# A nanobody against a Psittacicella rhodanese domain

The surface this nanobody covers belongs to a rhodanese domain-containing protein from Psittacicella. It spans two helical stretches, one bearing acidic side chains and the other a lysine, and neighboring loops that offer a tyrosine, an arginine and some nonpolar surface.

Target sequence: MSRLQQVKTISIQEVTKLLDENANICLFDMRTEDEYIAAHIPGAVHLTAENFHEEAEHFDENTMIIFYCYRGNASKVQALDLMAQGVENVYSMDGGITAWAKEGYQLVTG

Starting nanobody: DVQLQASGGGSVQAGGSLRLSCVASQNIDSLDAMGWYRQVPGSQRERVALIIETYTTYAGSVEGRFTISRDNAKNSIYLQMNNLKPEDSAVYYCRAIDGGDYWGQGTQVTVSS

In silico complex, binder last:
Amino acid sequence: MSRLQQVKTISIQEVTKLLDENANICLFDMRTEDEYIAAHIPGAVHLTAENFHEEAEHFDENTMIIFYCYRGNASKVQALDLMAQGVENVYSMDGGITAWAKEGYQLVTG
Amino acid sequence: DVQLQASGGGSVQAGGSLRLSCVASQNIDSLDAMGWYRQVPGSQRERVALIIETYTTYAGSVEGRFTISRDNAKNSIYLQMNNLKPEDSAVYYCRAIDGGDYWGQGTQVTVSS
């Protein structure tokens, strides 16, 4: 069994609900900076070491840390790596931005 | 491996139109994303347009003039370029993303004033 089967996942529908509720989440986009600028999920932060540390200054024990990529594969590896460092409230968004776009959910530029 | 073949470049006068085509070696509905990039000598390759499923996005310099589209039946994406300007002159590249980056060979677009 691969380690990816031990990671916590979250659906795009649940992520949309959390965003609409202004829940205590931090959503990270793992794609390249150019791809992030071209289109990303509203409220998502482009994942860099600097941006992660900056956001992490505001995490509490209830903050849901959510990673996404194109289809949800690379984000599982990232979430698992963070879990191995002792972070418990970490998720990978299933289906990534591709599933998000397929369902017609909002994307922004910038 | 995704193989991409771009075509449709050429020379036009400013204000003219061209349509670029890019044919992929596999069904494009399985790819993460596709797009068009361009490069002038001595510069980095820049994004012109990107398509993710039905979502399309454009560089500010081409918005309103260029349209990216896809045709799954023909395994193709297109770039309709209208109201062309001399600064649009470049080699245009098709890109596919499917776990990695795949690039087509470029097609030259030359816009004369």

Every structure and binding outcome here is computed rather than measured. Numbering runs sequentially along each chain and follows no antibody scheme.

At the start, the binder's first recognition loop, CDR1, meets target Tyr70 and Arg71. CDR2 lies against target Thr98, Ala101 and Lys102 and reaches Ala38, Ala39 and Leu107. CDR3 faces target Glu35 and Tyr70, while the framework engages target Asp34. Each round makes substitutions in the reference, the best binder so far.

## The CDR loops across the site

Could you kindly tell me whether Asp32→Glu with Tyr55→Arg improves affinity? No, predicted affinity drops. In the reference, Asp32 of CDR1 forms a salt bridge with target Arg71, and Tyr55 of CDR2 rests on target Ala39 and Leu107. Glutamate lengthens the acid and arginine brings charge to a nonpolar patch. Either might hurt, but the variant has no reliable pose to inspect.

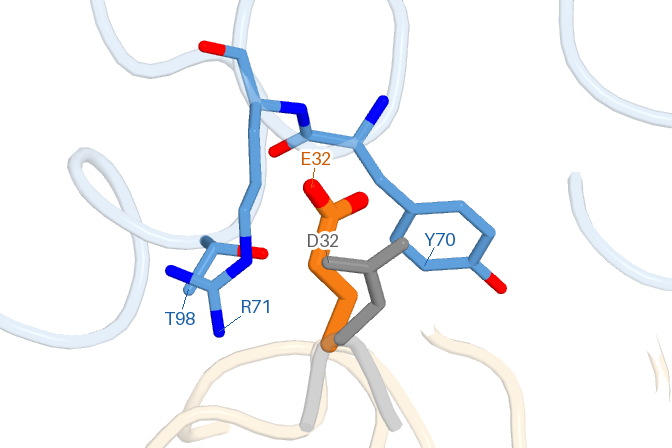
Asp32→Glu is overlaid on the earlier pose, with the old side chain gray, the new one orange, and target Tyr70, Arg71 and Thr98 blue. Throughout, dashed lines are the polar contacts of just the one model drawn; the text counts only contacts that most of the models share.

What does Ile52→Phe with Glu53→Ser do to affinity? It lowers predicted affinity sharply. Both original CDR2 residues lie against target Thr98 and Ala101. A phenyl ring may be too bulky beside that helix, though the variant cannot be placed with confidence and the serine could share the blame.

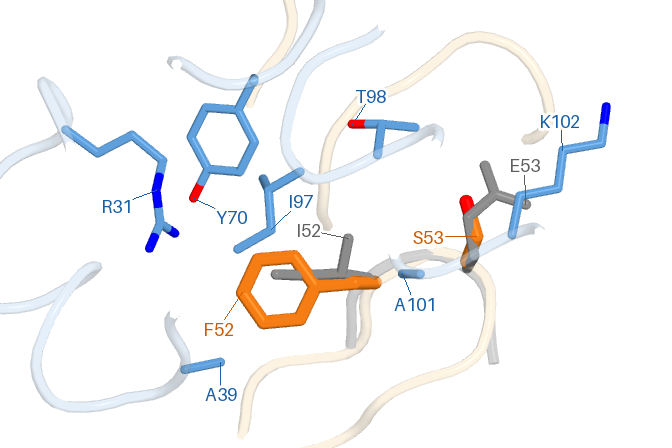
Ile52→Phe and Glu53→Ser are overlaid on the earlier pose near target Thr98, Ala101 and Lys102.

Before I order Tyr55→Val with Ile97→His, does the pair hurt binding? Yes, predicted binding suffers. Valine removes the ring beside target Leu107, and histidine puts a more polar group where CDR3's Ile97 touches target Tyr70. Poorer nonpolar packing is plausible, but the new contacts are uncertain.

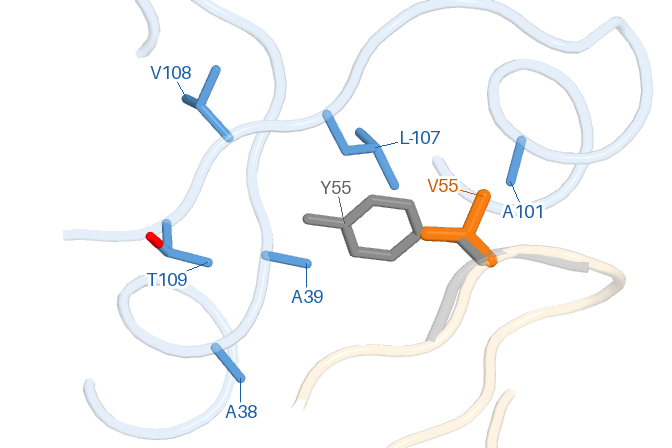
Tyr55→Val is shown with target Ala39, Ala101 and Leu107.

Should Tyr55→Val with Asp101→Ser be considered a gain-of-binding variant? No, modelled binding is about the same, so the reference stays. Binder Val55 keeps target Leu107 and trades Ala39 for Ala101. In CDR3, serine removes a negative charge near target Glu35 and makes no lasting contact, while binder Arg95 gains a salt bridge to target Asp34. Better electrostatics may offset the lost ring.

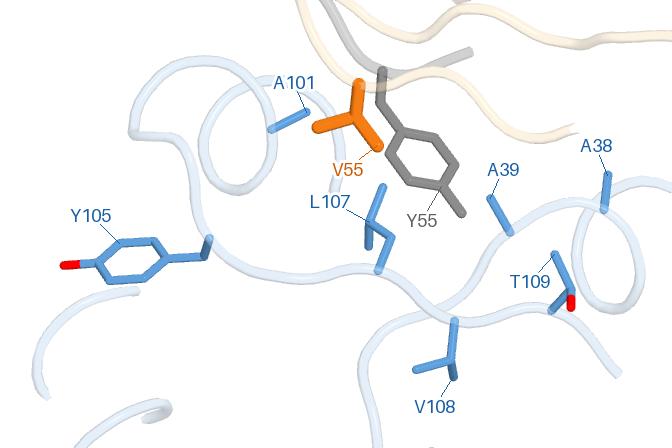
Tyr55→Val appears among target Ala39, Ala101, Tyr105 and Leu107.

What would you predict for target engagement after Ile52→Leu with Tyr55→Gly? Much weaker engagement is expected. Leucine moves the branch of the side chain facing target Thr98 and Ala101, and glycine leaves nothing to cover target Ala39 and Leu107. No dependable pose emerges, perhaps because CDR2 loses support at both places.

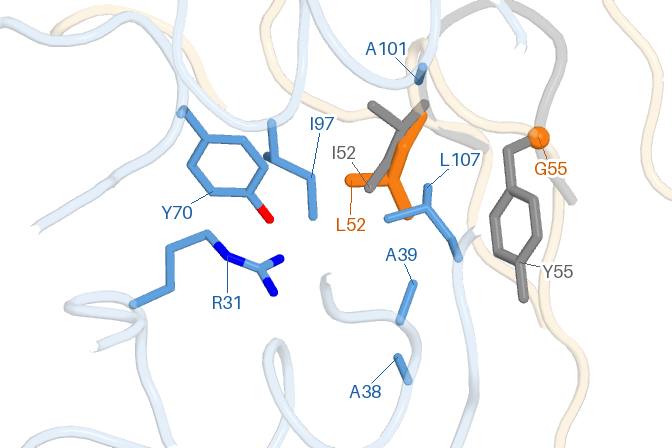
Ile52→Leu and Tyr55→Gly are overlaid on the earlier pose near target Ala39, Ala101 and Leu107.

## Around target Thr98 and Tyr70

Should I expect Glu53→Ala to boost binding? Yes, a boost is predicted, and this becomes the reference. Alanine still touches target Ala101 and Lys102 but leaves Thr98, which gains a backbone hydrogen bond from binder Asp32. Binder Ile52 reaches target Tyr70, although framework Tyr37 loses its hydrogen bond to target Asp34. The smaller side chain seems to let the loops settle more favorably.

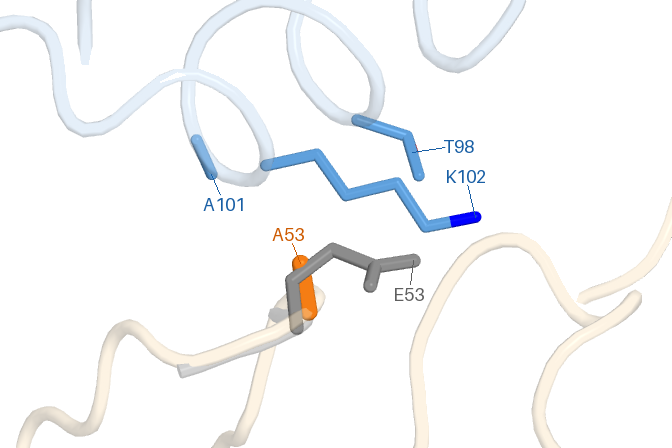
Glu53→Ala is shown beside target Thr98, Ala101 and Lys102.

Would you tell me whether Asp32→Pro with Ala33→Val improves affinity? No, computed affinity drops steeply. Proline cannot keep the salt bridge to target Arg71 and restricts the CDR1 backbone, while valine adds bulk where alanine meets target Tyr70. Without a trustworthy pose, both remain possible causes.

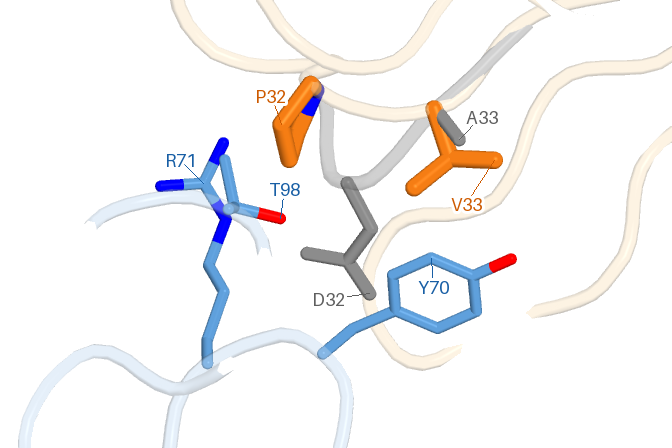
Asp32→Pro and Ala33→Val are overlaid on the earlier pose by target Tyr70, Arg71 and Thr98.

What does Arg95→Lys with Ile97→Val do to affinity? It raises predicted affinity, and both CDR3 substitutions join Ala53 in the reference. Lysine preserves the salt bridge to target Glu35, valine stays against target Tyr70, and binder Tyr37 recovers its bond to target Asp34. Smaller residues of similar chemistry may fit better, though neither earns the credit alone.

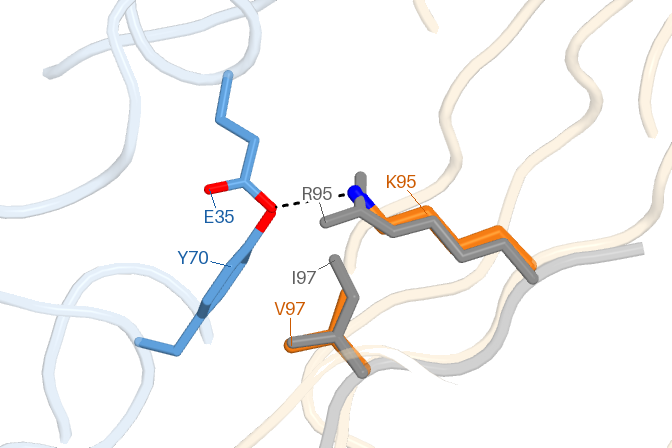
Arg95→Lys and Ile97→Val are shown with target Glu35 and Tyr70.

Before Ala53→Glu goes on the order sheet, does it hurt binding? Yes, modelled binding suffers, so alanine stays. Glutamate touches target Thr98 again, and binder Asp32 loses its backbone bond to that residue. The salt bridge from binder Lys95 to target Glu35 also goes. This reversal suggests that small size matters more here than an acid near target Lys102.

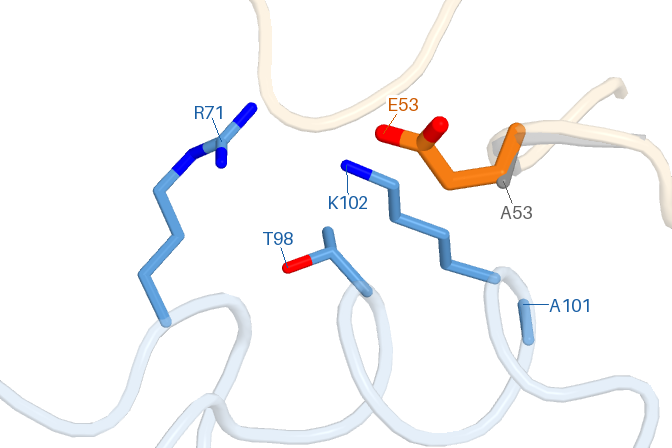
Ala53→Glu appears with target Arg71, Thr98, Ala101 and Lys102.

## The target's Arg71 loop and the neighboring helix

Does Leu31→Pro count as a gain-of-binding variant? No, it is predicted to lose a great deal of binding. The backbone hydrogen bond from this CDR1 position to target Arg71 fades to a glancing contact. Binder Asp32 loses its bond to target Thr98, and binder Ile52 leaves target Ile97 and Thr98. Proline's constrained backbone may shift more than its own loop.

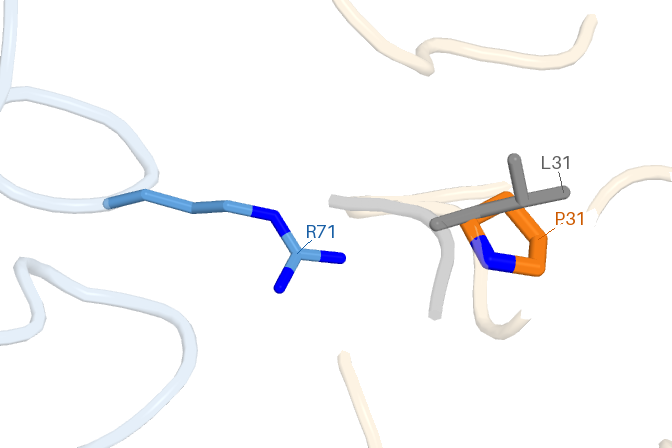
Leu31→Pro is shown beside target Arg71.

Can you predict the consequence of Ile52→Pro for engagement? Computed engagement is far weaker. The reference isoleucine nestles against target Ile97, Thr98 and Ala101, whereas the variant finds no convincing placement. Proline probably sacrifices that packing and may also distort CDR2.

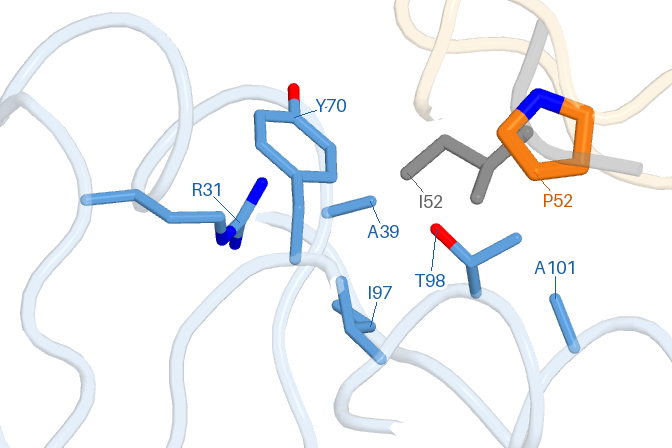
Ile52→Pro is overlaid on the earlier pose near target Ile97, Thr98 and Ala101.

Should I expect a boost from Ser30→Asp with Lys95→Arg? No, expect a decline. Binder Asp30 keeps serine's backbone bond to target Arg71 without adding a salt bridge, and arginine still pairs with target Glu35. Binder Asp101 no longer sits near that acid, but binder Tyr37 loses its bond to target Asp34. These mixed changes do not clearly explain the result.

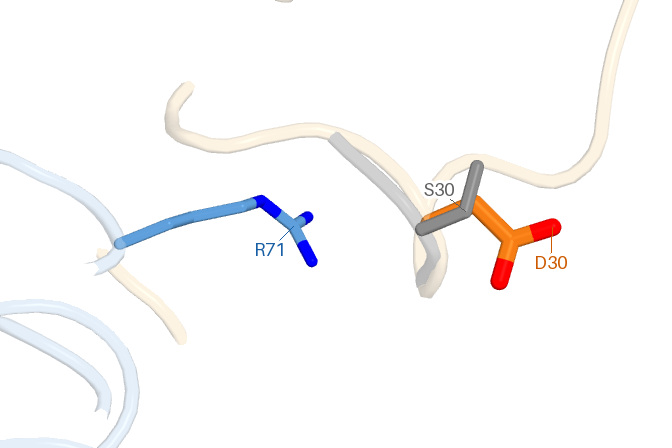
Ser30→Asp is shown next to target Arg71.

May I ask whether Asp32→Tyr with Ile52→Phe improves affinity? No, predicted affinity falls a long way. Tyrosine removes the charge that pairs with target Arg71, and phenylalanine puts a ring where isoleucine fits against target Ile97, Thr98 and Ala101. Lost attraction and crowding are reasonable guesses, as the pose is unresolved.

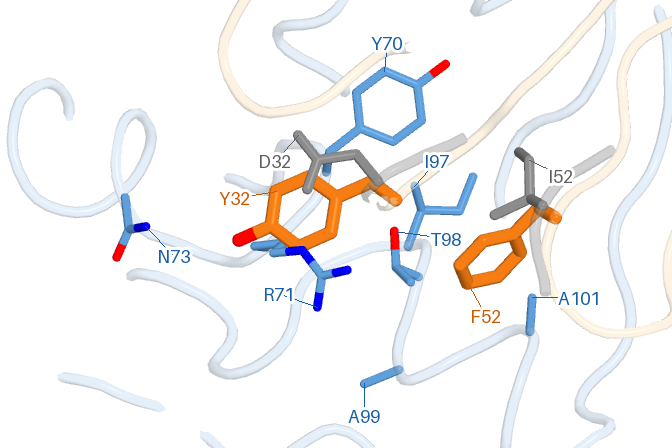
Asp32→Tyr and Ile52→Phe are overlaid on the earlier pose near target Tyr70, Arg71, Thr98 and Ala101.

## From target Leu107 across to Arg71

What does Tyr55→Ser with Val97→Ile do to affinity? It lowers modelled affinity greatly. Serine offers little to replace the ring on target Ala39 and Leu107, while isoleucine restores a residue that meets target Tyr70 in earlier references. That makes serine the likelier culprit, but the substitutions come together and the binder's placement is uncertain.

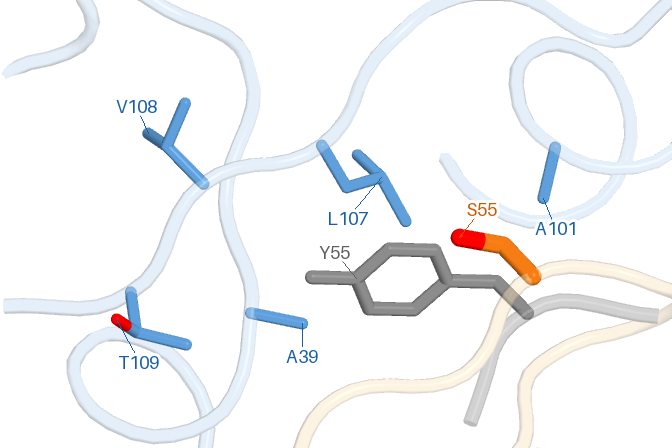
Tyr55→Ser appears with target Ala39, Leu107, Val108 and Thr109.

Before I order Asp29→Pro with Leu31→Ile, will they hurt binding? Yes, predicted binding suffers badly. Binder Asp29 only grazes target Arg71 and Lys102, and proline holds no contact there. Binder Ile31 lacks leucine's backbone bond to target Arg71, and binder Lys95 loses its salt bridge to target Glu35. A reshaped CDR1 may disturb the wider interface.

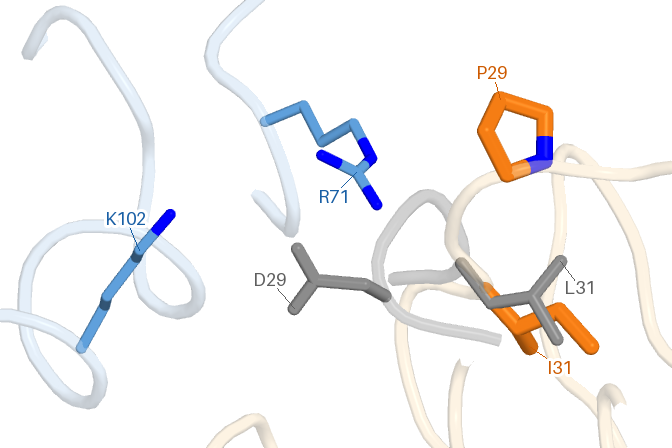
Asp29→Pro and Leu31→Ile are shown with target Arg71 and Lys102.

Is Tyr55→Val alone a gain-of-binding variant? No, the computed loss is large. Valine again trades target Ala39 for Ala101 while keeping Leu107. Binder Tyr37 and Leu50 gain packing, but binder Ile52 leaves target Ile97 and Thr98. Valine's earlier neutral result may therefore depend on Asp101→Ser or on the starting background.

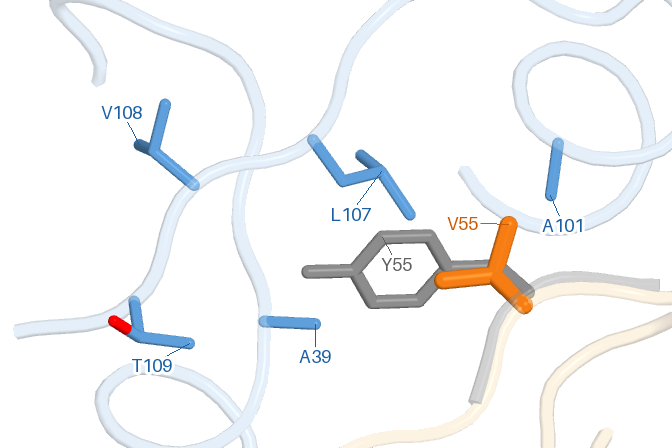
Tyr55→Val is shown near target Ala39, Ala101 and Leu107.

What would you predict for engagement after Leu31→Tyr with Leu50→Tyr? Stronger engagement is predicted, and both enter the reference. In CDR2, Leu50 only brushes target Ala38 and Tyr70, whereas tyrosine rests on the former and hydrogen-bonds to the latter. Its ring and hydroxyl seem suited to that gap.

CDR1 rearranges too. Binder positions 30 and 31 give up their backbone bonds to target Arg71, and Tyr31 just grazes target Lys102, which gains a backbone bond from binder Asp29. Binder Asp32 now bonds to target Thr98 through its side chain, and binder Tyr55 reaches target Val108. The gain cannot be assigned to either substitution alone.

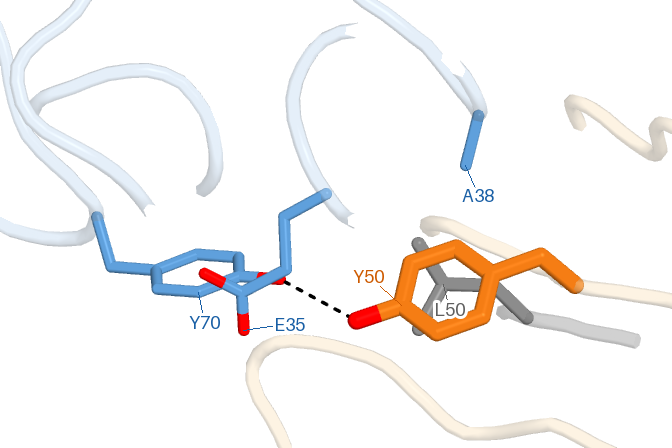
Leu50→Tyr is shown with target Glu35, Ala38 and Tyr70.

## Target Ala38 and the Thr109 loop

Should I expect Tyr55→Trp to boost binding? No, expect a steep decline. Tryptophan still covers target Ala39 and Leu107 but loses tyrosine's contact with Val108 and its hydrogen bonds to the backbone and side chain of Thr109. Binder Thr57 also loses its bond to the backbone of target Ala38. An aromatic ring is apparently not enough without tyrosine's shape and hydroxyl.

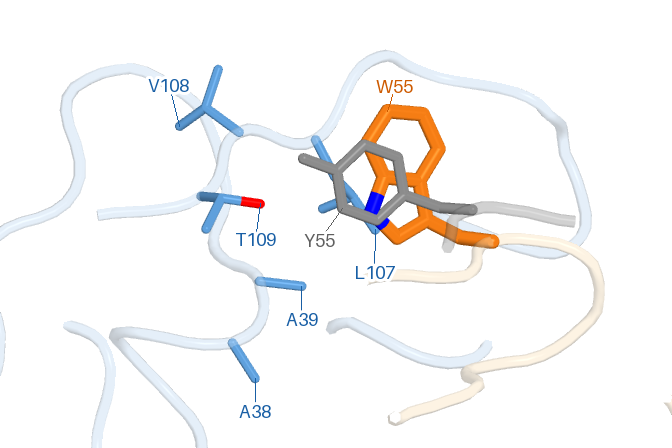
Tyr55→Trp appears with target Ala38, Ala39, Leu107, Val108 and Thr109.

Could you tell me whether Asp32→Asn with Tyr55→Trp improves affinity? No, predicted affinity drops heavily. Asparagine reduces the salt bridge with target Arg71 to a hydrogen bond and loses target Thr98, while tryptophan again misses target Val108 and Thr109. Since tryptophan alone is already costly, asparagine's share is unclear.

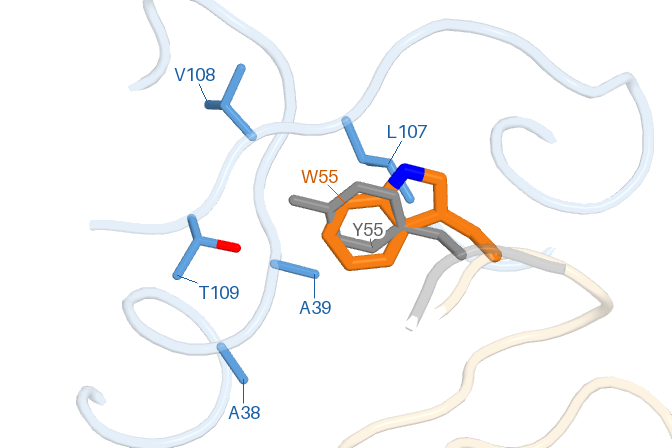
Tyr55→Trp is shown beside target Ala39, Leu107 and Thr109.

## The whole interface

The best design carries Leu31→Tyr, Leu50→Tyr, Glu53→Ala, Arg95→Lys and Ile97→Val. It is predicted to bind far better than the start, and its interface is modelled with confidence.

Final nanobody: DVQLQASGGGSVQAGGSLRLSCVASQNIDSYDAMGWYRQVPGSQRERVAYIIATYTTYAGSVEGRFTISRDNAKNSIYLQMNNLKPEDSAVYYCKAVDGGDYWGQGTQVTVSS

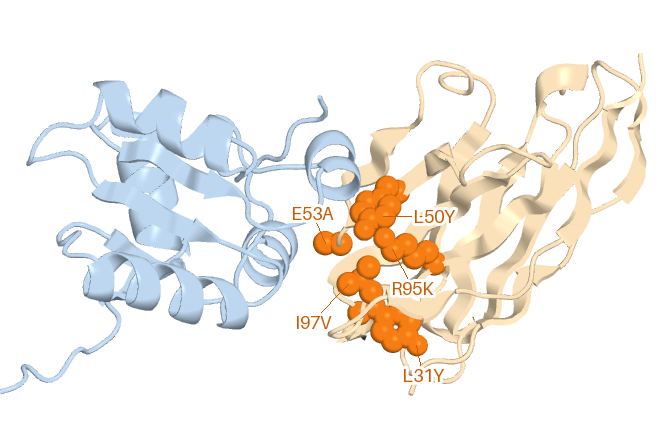
The final complex shows the target in pale blue and the binder in pale orange, with side chains that differ from the start as orange spheres.

The predictions favor a binder that matches this target's charges. Binder Asp32 and Asp98 pair with target Arg71, binder Lys95 meets target Glu35, and framework Arg47 and Tyr37 hold target Asp34. Binder Asp101 remains near the like charge of target Glu35, but its replacement is never tested alone.

In CDR2, they favor isoleucine at 52 and a small alanine at 53 against target Ala101, plus tyrosine at 55 to cover the nonpolar patch and bond to target Thr109, with binder Thr57 bonding alongside. Around target Tyr70, they favor compact binder residues at 33 and 97 and a hydrogen-bonding tyrosine at 50, though that evidence comes from paired substitutions.

They argue against proline at binder positions 31 and 52 and against shrinking or enlarging binder Tyr55. Every pair that replaces binder Asp32 or Ile52 also fares worse, so both are best kept.